Antibody Fv variants against a DUF488 family protein

The target is a DUF488 family protein: MPTTPAPAPDVRVRRVYEPPSPGDGTRVLVDRLWPRGLAKADAHIDVWPKALCPSTELRHWFHGPGQGDYEEFRRRYEAELAAPEAAEALDHLRTLAETGPLTLLTATRHPETSHTTVLREELTG

The starting Fv, with its heavy and light chains each numbered sequentially: VH: QVQLQQSGPRLVRPSQTLSLTCAISGDSVNGILRVWSWIRQSPSRGLEWLGRTYPRLPGKNDYAVSVKSRITVNPDTSRNQFTLQLNSVTPEDTALYYCARLLFGFFVPVKDPNAYWGQGTLVTVSS VL: QSALTQPASVSGSPGQSITISCTGTSSNIGNYDYVNWYQQHPDKAPKVLLYEVSTRASGVSSRFSGSKSGNTASLTISGLQAEDQADYHCSSFASGSQVVFGGGTKLTVL

Predicted complex (target, then binder):
């Protein structure tokens, strides 16, 4: 019997345009729109849970005039993730993470300050 | 090409268990994020979803409230198929039964975003 | 009684556009964007036309489009053709991890 606690789920974040890696496990696209210039045959995307993507309204607010506040974006996005459809999708992803790594994929150039950081925290917390 | 082929009895007596099998070709029952469903259709009730199994998420099956106490859906990876068991049937369970890979928003195969249905099995429940 | 309400029948002439409605509640169509539309010809299994409200399945003509407003989803068929004569069913994800169907709509092409 191992004497250590069970390891935290292995949830990674990568740009969707990076080549697939053998260690990626389940590859999850978390952008609402399909990445421009990427053929589905080349993408190796296993699941595309649009319910986990920020609403169009929230994205418009965040990227609109006046330069939205990331901390307020996080708060609003966390509220969206509590809705029933999103909560069920998160539960399914947590269960999948028990069986191997998840890799969240985004076209965003700076994933570390994006919705993917919130998602990773939800899946690992 | 994904194809679903159904088999099972066409006549079942009241109080018995209805058992149907859905064999899959062109896809793996235990493929990543696959979800397999049973649906039935009758003139009086139309299409009625019965339940689904998540082969990679054991214990997470979902069943229609109306049959939840009597239904089991199981994958069989070794035969690349999945089954329906509906216990304690009555004449109200007479219907055309379909197995399917449905497009369920979260579980939509990205390379093949299509639904596939079996050919249908008309099951009559009578004495 | 179907959980989703569809008209029993709709008719149109070749070249016209028609719309089939599918009305539910906040426990299904209102809160979930998992609405599917199926076409079913006589003696055939249903075939998916649209999923996630408005996304066409592979190989489905752009004449088929979908939308949703509040508790009502709609399927629109433009440029109506004789082969569109069939039964049409809507379905939605519903609270409690359920799936519910409409009663079906028979489309007649005159």

All structures and binding effects here are computed predictions, and experiments might show something different.

1. Heavy V110→W: a far worse binder, by prediction. In the parent sequence, this CDR-H3 valine rests against the target's loop residues W34, I45 and V47. The mutant cannot be placed on the target with confidence, so its contacts are unknown, but the indole is probably too large for a site that suits a small branched side chain. Valine stays.

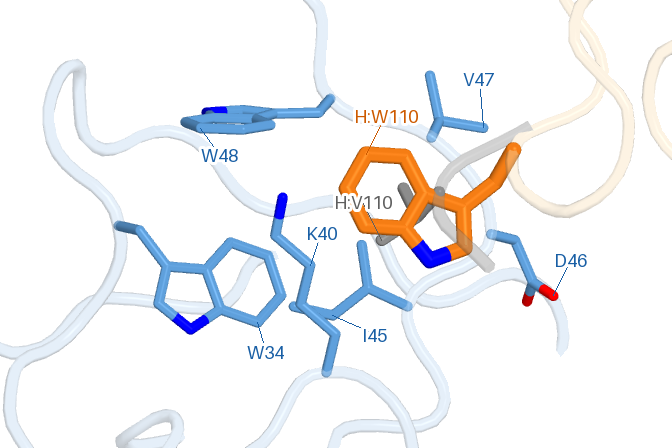
Heavy V110→W, with the old side chain in gray, the new one in orange, and target W34, K40, I45, D46, V47 and W48 in blue. Only one of the repeated predictions is pictured each time, with dashes for its possible hydrogen bonds; the text follows the consensus of the predictions, so the two can differ.

2. What heavy F107→T produces is much weaker predicted binding. The phenylalanine, also in CDR-H3, lies against H92 on a target helix. No reliable complex emerges with threonine, which suggests that a short polar side chain cannot replace the broad face that an aromatic ring offers a histidine. The mutation is dropped.

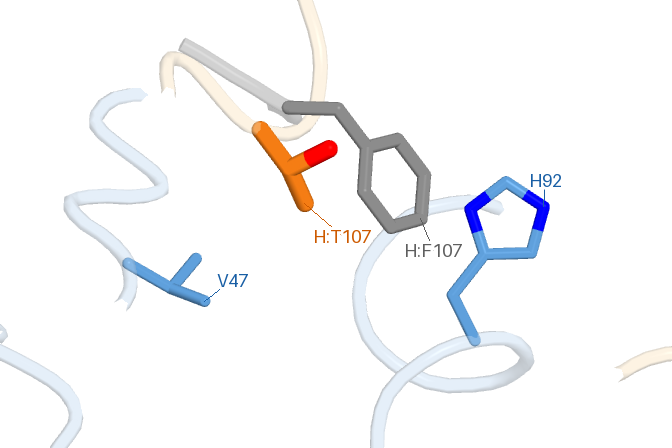
Heavy F107→T, shown with target V47 and H92.

3. If light S97→D is made, binding to the target is likely to be poorer. This CDR-L3 serine forms a hydrogen bond with target E88. The mutant's binding geometry is uncertain, but aspartate would remove a donor and set a negative charge beside the glutamate, either of which could explain the setback. The parent sequence is unchanged.

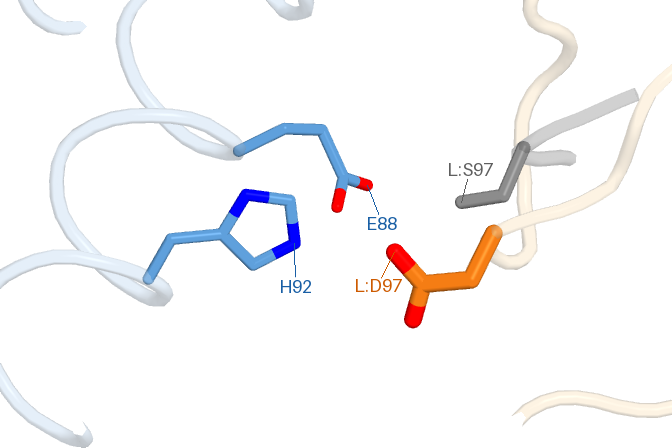
Light S97→D, shown with target E88 and H92.

4. Light D33→N: a better binder in the model. The CDR-L1 aspartate makes a backbone hydrogen bond to target E85. Asparagine preserves it, adds a further hydrogen bond and settles against the same glutamate. Elsewhere, heavy F106 gains contact with target V47, while light Y34 loses its hydrogen bond to E85. The benefit plausibly comes from replacing a repelling carboxylate with a neutral donor of similar size. This mutant becomes the parent sequence.

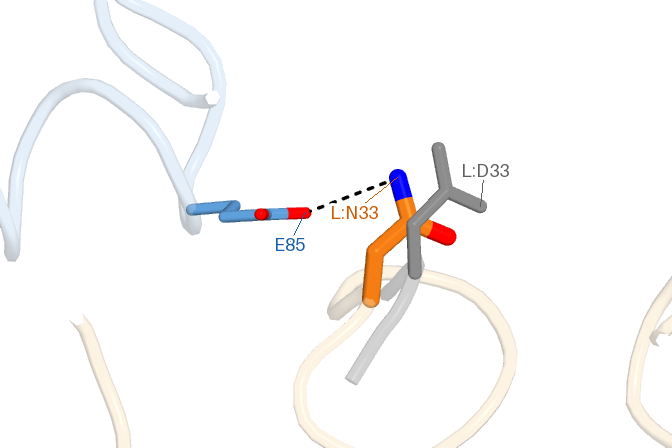
Light D33→N beside target E85.

5. Heavy F107→Q is predicted to produce much weaker binding to the target. The ring that meets target H92 is again removed, and again no dependable arrangement of the partners results. Glutamine reaches farther than threonine and can form hydrogen bonds, so the failure of both points to a need for aromatic or hydrophobic surface here. Phenylalanine is retained.

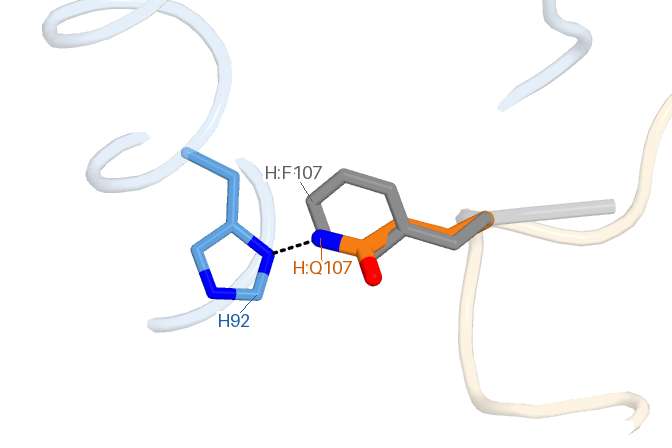
Heavy F107→Q, shown with target H92.

6. With heavy I32→H, binding is expected to be better. The CDR-H1 isoleucine leans on target D46, offering only hydrocarbon to a polar patch. Histidine keeps that contact and also reaches T26 on a target strand, touching it and forming a hydrogen bond. A main-chain hydrogen bond also appears between heavy V110 and target D46. The imidazole seems to suit the site because it supplies both bulk and polar atoms. The mutation joins light N33 in the parent sequence.

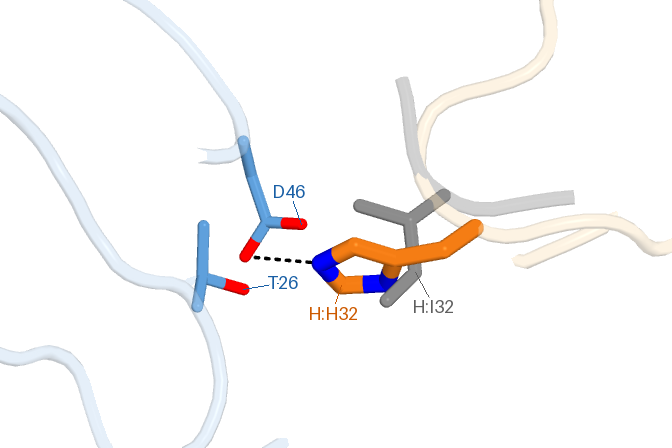
Heavy I32→H with target T26 and D46.

7. Light F93→Y: a better predicted binder. The CDR-L3 phenylalanine already sits against target E88, and tyrosine keeps that packing while adding a hydrogen bond. The neighbouring contacts shift too: light Y32 now touches E88 and hydrogen-bonds to it, while light S97 gives up its own bond to that residue. Heavy V110 also loses a contact with target K40. The likely advantage is a hydroxyl donor brought to a carboxylate without sacrificing the ring. Tyrosine is carried forward.

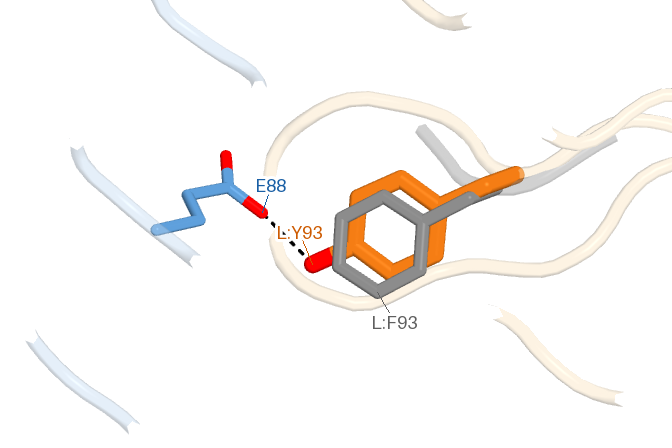
Light F93→Y beside target E88.

8. What light T55→E produces in the model is essentially unaltered binding. The CDR-L2 threonine has no consistent contact with the target, and glutamate only grazes target K50, while heavy V110 loses contact with target W48. Opposite charges might seem a promising match, but so marginal an encounter, presumably exposed to water, appears to be worth little. The parent sequence keeps threonine.

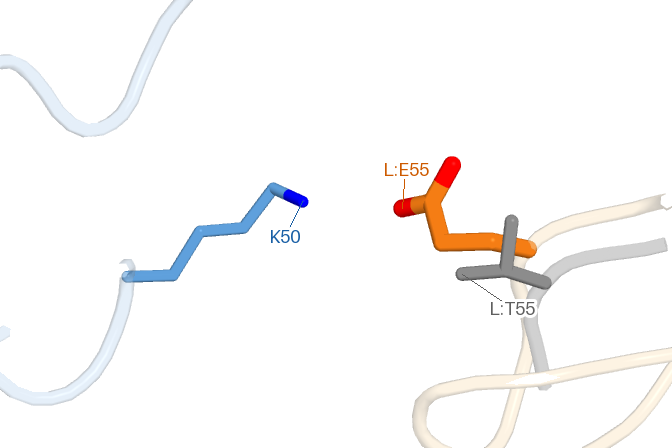
Light T55→E, shown with target K50.

9. If heavy R56→K is made, predicted binding is comparable to that of the parent sequence. Arginine and lysine alike merely brush target T99 from CDR-H2. The exchange conserves a positive charge at the rim of the interface, which probably explains why it matters so little. Arginine stays.

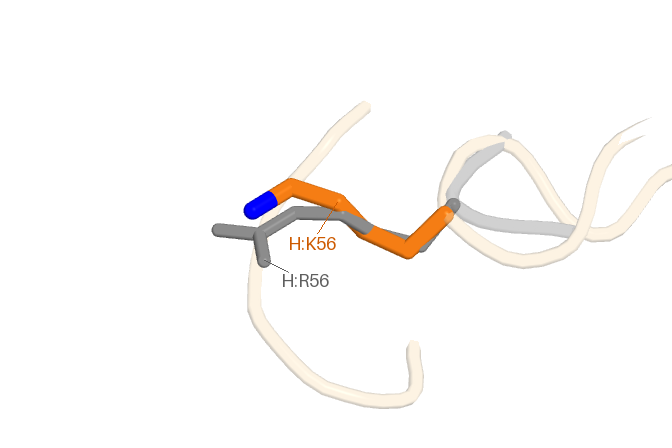
Heavy R56→K, with no target residue near enough to be drawn.

10. Heavy H32→P: a worse binder, as modelled. The histidine's hydrogen bond to target T26 disappears, and its packing against D46 dwindles to a glancing touch. Heavy V110 also loses its packing against target D46 and W48. Like the original isoleucine, proline has no side-chain group to bond with T26, and it may additionally constrain the CDR-H1 backbone. Histidine is retained.

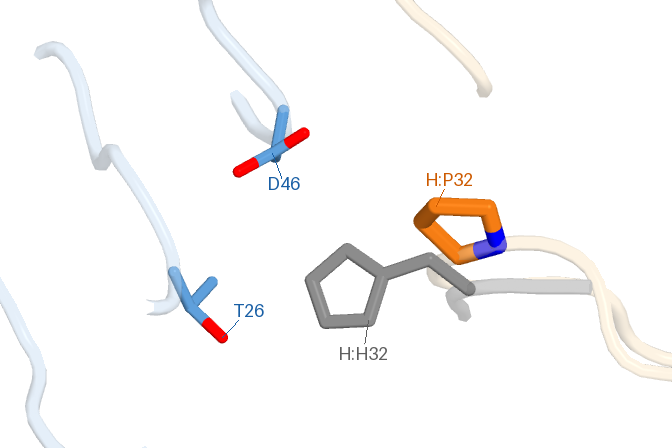
Heavy H32→P with target T26 and D46.

11. What heavy F106→L produces, where the target is concerned, is far weaker computed binding. This CDR-H3 phenylalanine lodges between the target's loop residues V47 and P49 and its helical residues A89, H92, L93 and L96. Leucine meets only E88 and A89. Heavy F104 picks up target L96, and heavy F107 picks up V47 and P49, evidently without making good the loss. The hydrogen bond from heavy H32 to target T26 breaks, as does that from light Y34 to target E85, which the parent sequence has by now regained. Heavy V110 also parts from target W48. Leucine seems unable to span this largely hydrophobic pocket, unsettling the wider interface, and it is not kept.

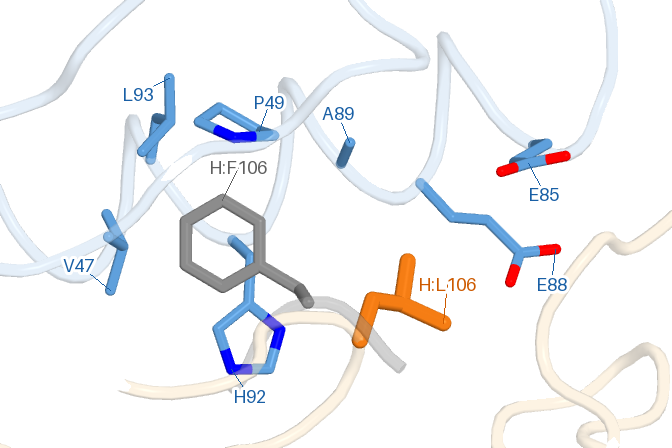
Heavy F106→L among target V47, P49, E85, E88, A89, H92 and L93.

12. If heavy F106→M is made instead, binding is expected to be poorer than with phenylalanine. Methionine still reaches target V47, P49, H92, L93 and L96, but misses A89. Heavy L33 gains contact with target V47, whereas heavy V110 loses packing against D46 and W48, and light Y34 loses its hydrogen bond to E85. The long, flexible side chain may follow the pocket better than leucine does, which would explain the smaller penalty, yet it apparently fills the space less well than a flat ring. Phenylalanine stays.

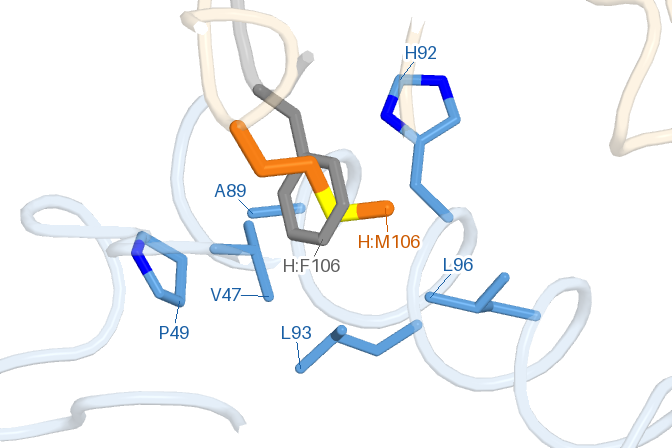
Heavy F106→M among target V47, P49, A89, H92, L93 and L96.

13. Heavy V110→F: a worse predicted binder. In the parent sequence, valine now nestles against target W34, I45, D46, V47 and W48, with a main-chain hydrogen bond to D46. Phenylalanine keeps W34, I45 and W48 and reaches K40, but loses D46, V47 and the hydrogen bond. New packing by heavy H32 on target T26 and by heavy L33 on target V47 comes with the loss of a salt bridge between light E52 and target K50. Taken with the tryptophan mutant, this suggests that bulk here holds CDR-H3 away from the target's backbone. Valine is retained.

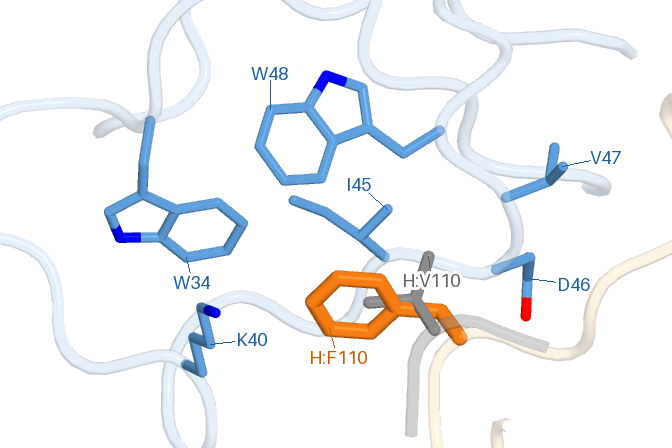
Heavy V110→F with target W34, K40, I45, D46, V47 and W48.

14. Heavy K111→N produces little or no change in modelled binding. The CDR-H3 lysine skims target H44 and I45, and asparagine makes similarly faint contact with K40 and I45. Heavy V110 loses its contact with target W48, as it does with light T55→E, again at no clear cost. Neither side chain appears to contribute much at this position, and the mutation is not adopted.

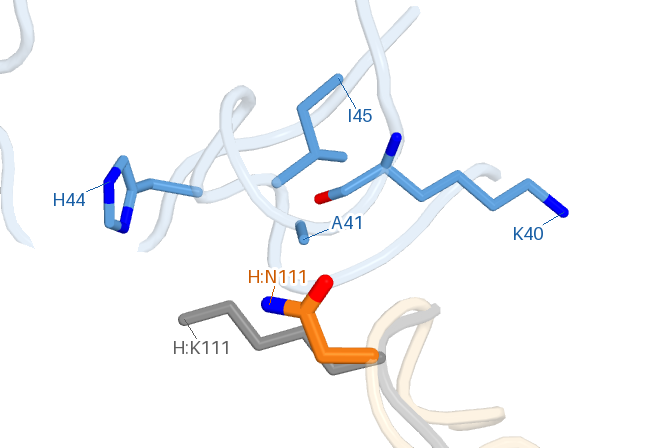
Heavy K111→N, shown with target K40, A41, H44 and I45.

The best design of the series combines heavy I32→H, light D33→N and light F93→Y. Its interface is modelled with confidence, and it is predicted to bind far better than the starting Fv.

Its sequence is: VH: QVQLQQSGPRLVRPSQTLSLTCAISGDSVNGHLRVWSWIRQSPSRGLEWLGRTYPRLPGKNDYAVSVKSRITVNPDTSRNQFTLQLNSVTPEDTALYYCARLLFGFFVPVKDPNAYWGQGTLVTVSS VL: QSALTQPASVSGSPGQSITISCTGTSSNIGNYNYVNWYQQHPDKAPKVLLYEVSTRASGVSSRFSGSKSGNTASLTISGLQAEDQADYHCSSYASGSQVVFGGGTKLTVL

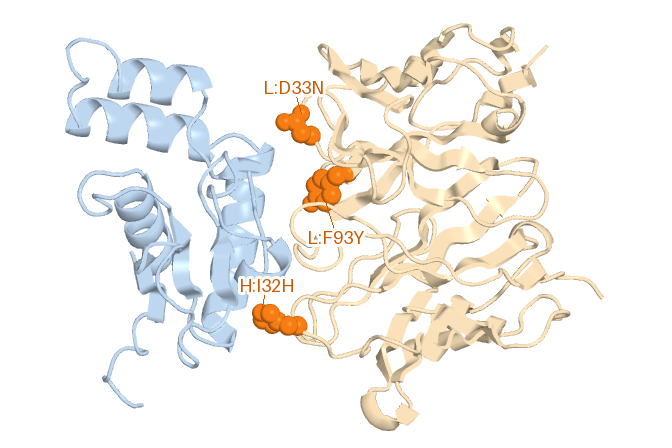
The whole final complex, with the target in pale blue, the binder in pale orange and the side chains that differ from the start as orange spheres.

For this target, the predictions favor a hydrophobic CDR-H3 with closely matched shapes. Heavy 106 does best with phenylalanine bridging the target's V47–P49 loop segment and the helix bearing H92, and heavy 107 with phenylalanine against H92 itself. Heavy 110 prefers a compact valine, compatible with a main-chain hydrogen bond to target D46.

Around this core, the predictions favor side chains that offer hydrogen bonds without adding negative charge: histidine at heavy 32 for target T26, asparagine at light 33 for target E85, and tyrosine at light 93 for target E88. They disfavor aspartate facing those glutamates, proline at heavy 32, large aromatic residues at heavy 110, and loss of the ring at heavy 106 or 107. The peripheral changes tried at light 55, heavy 56 and heavy 111 leave predicted binding about the same.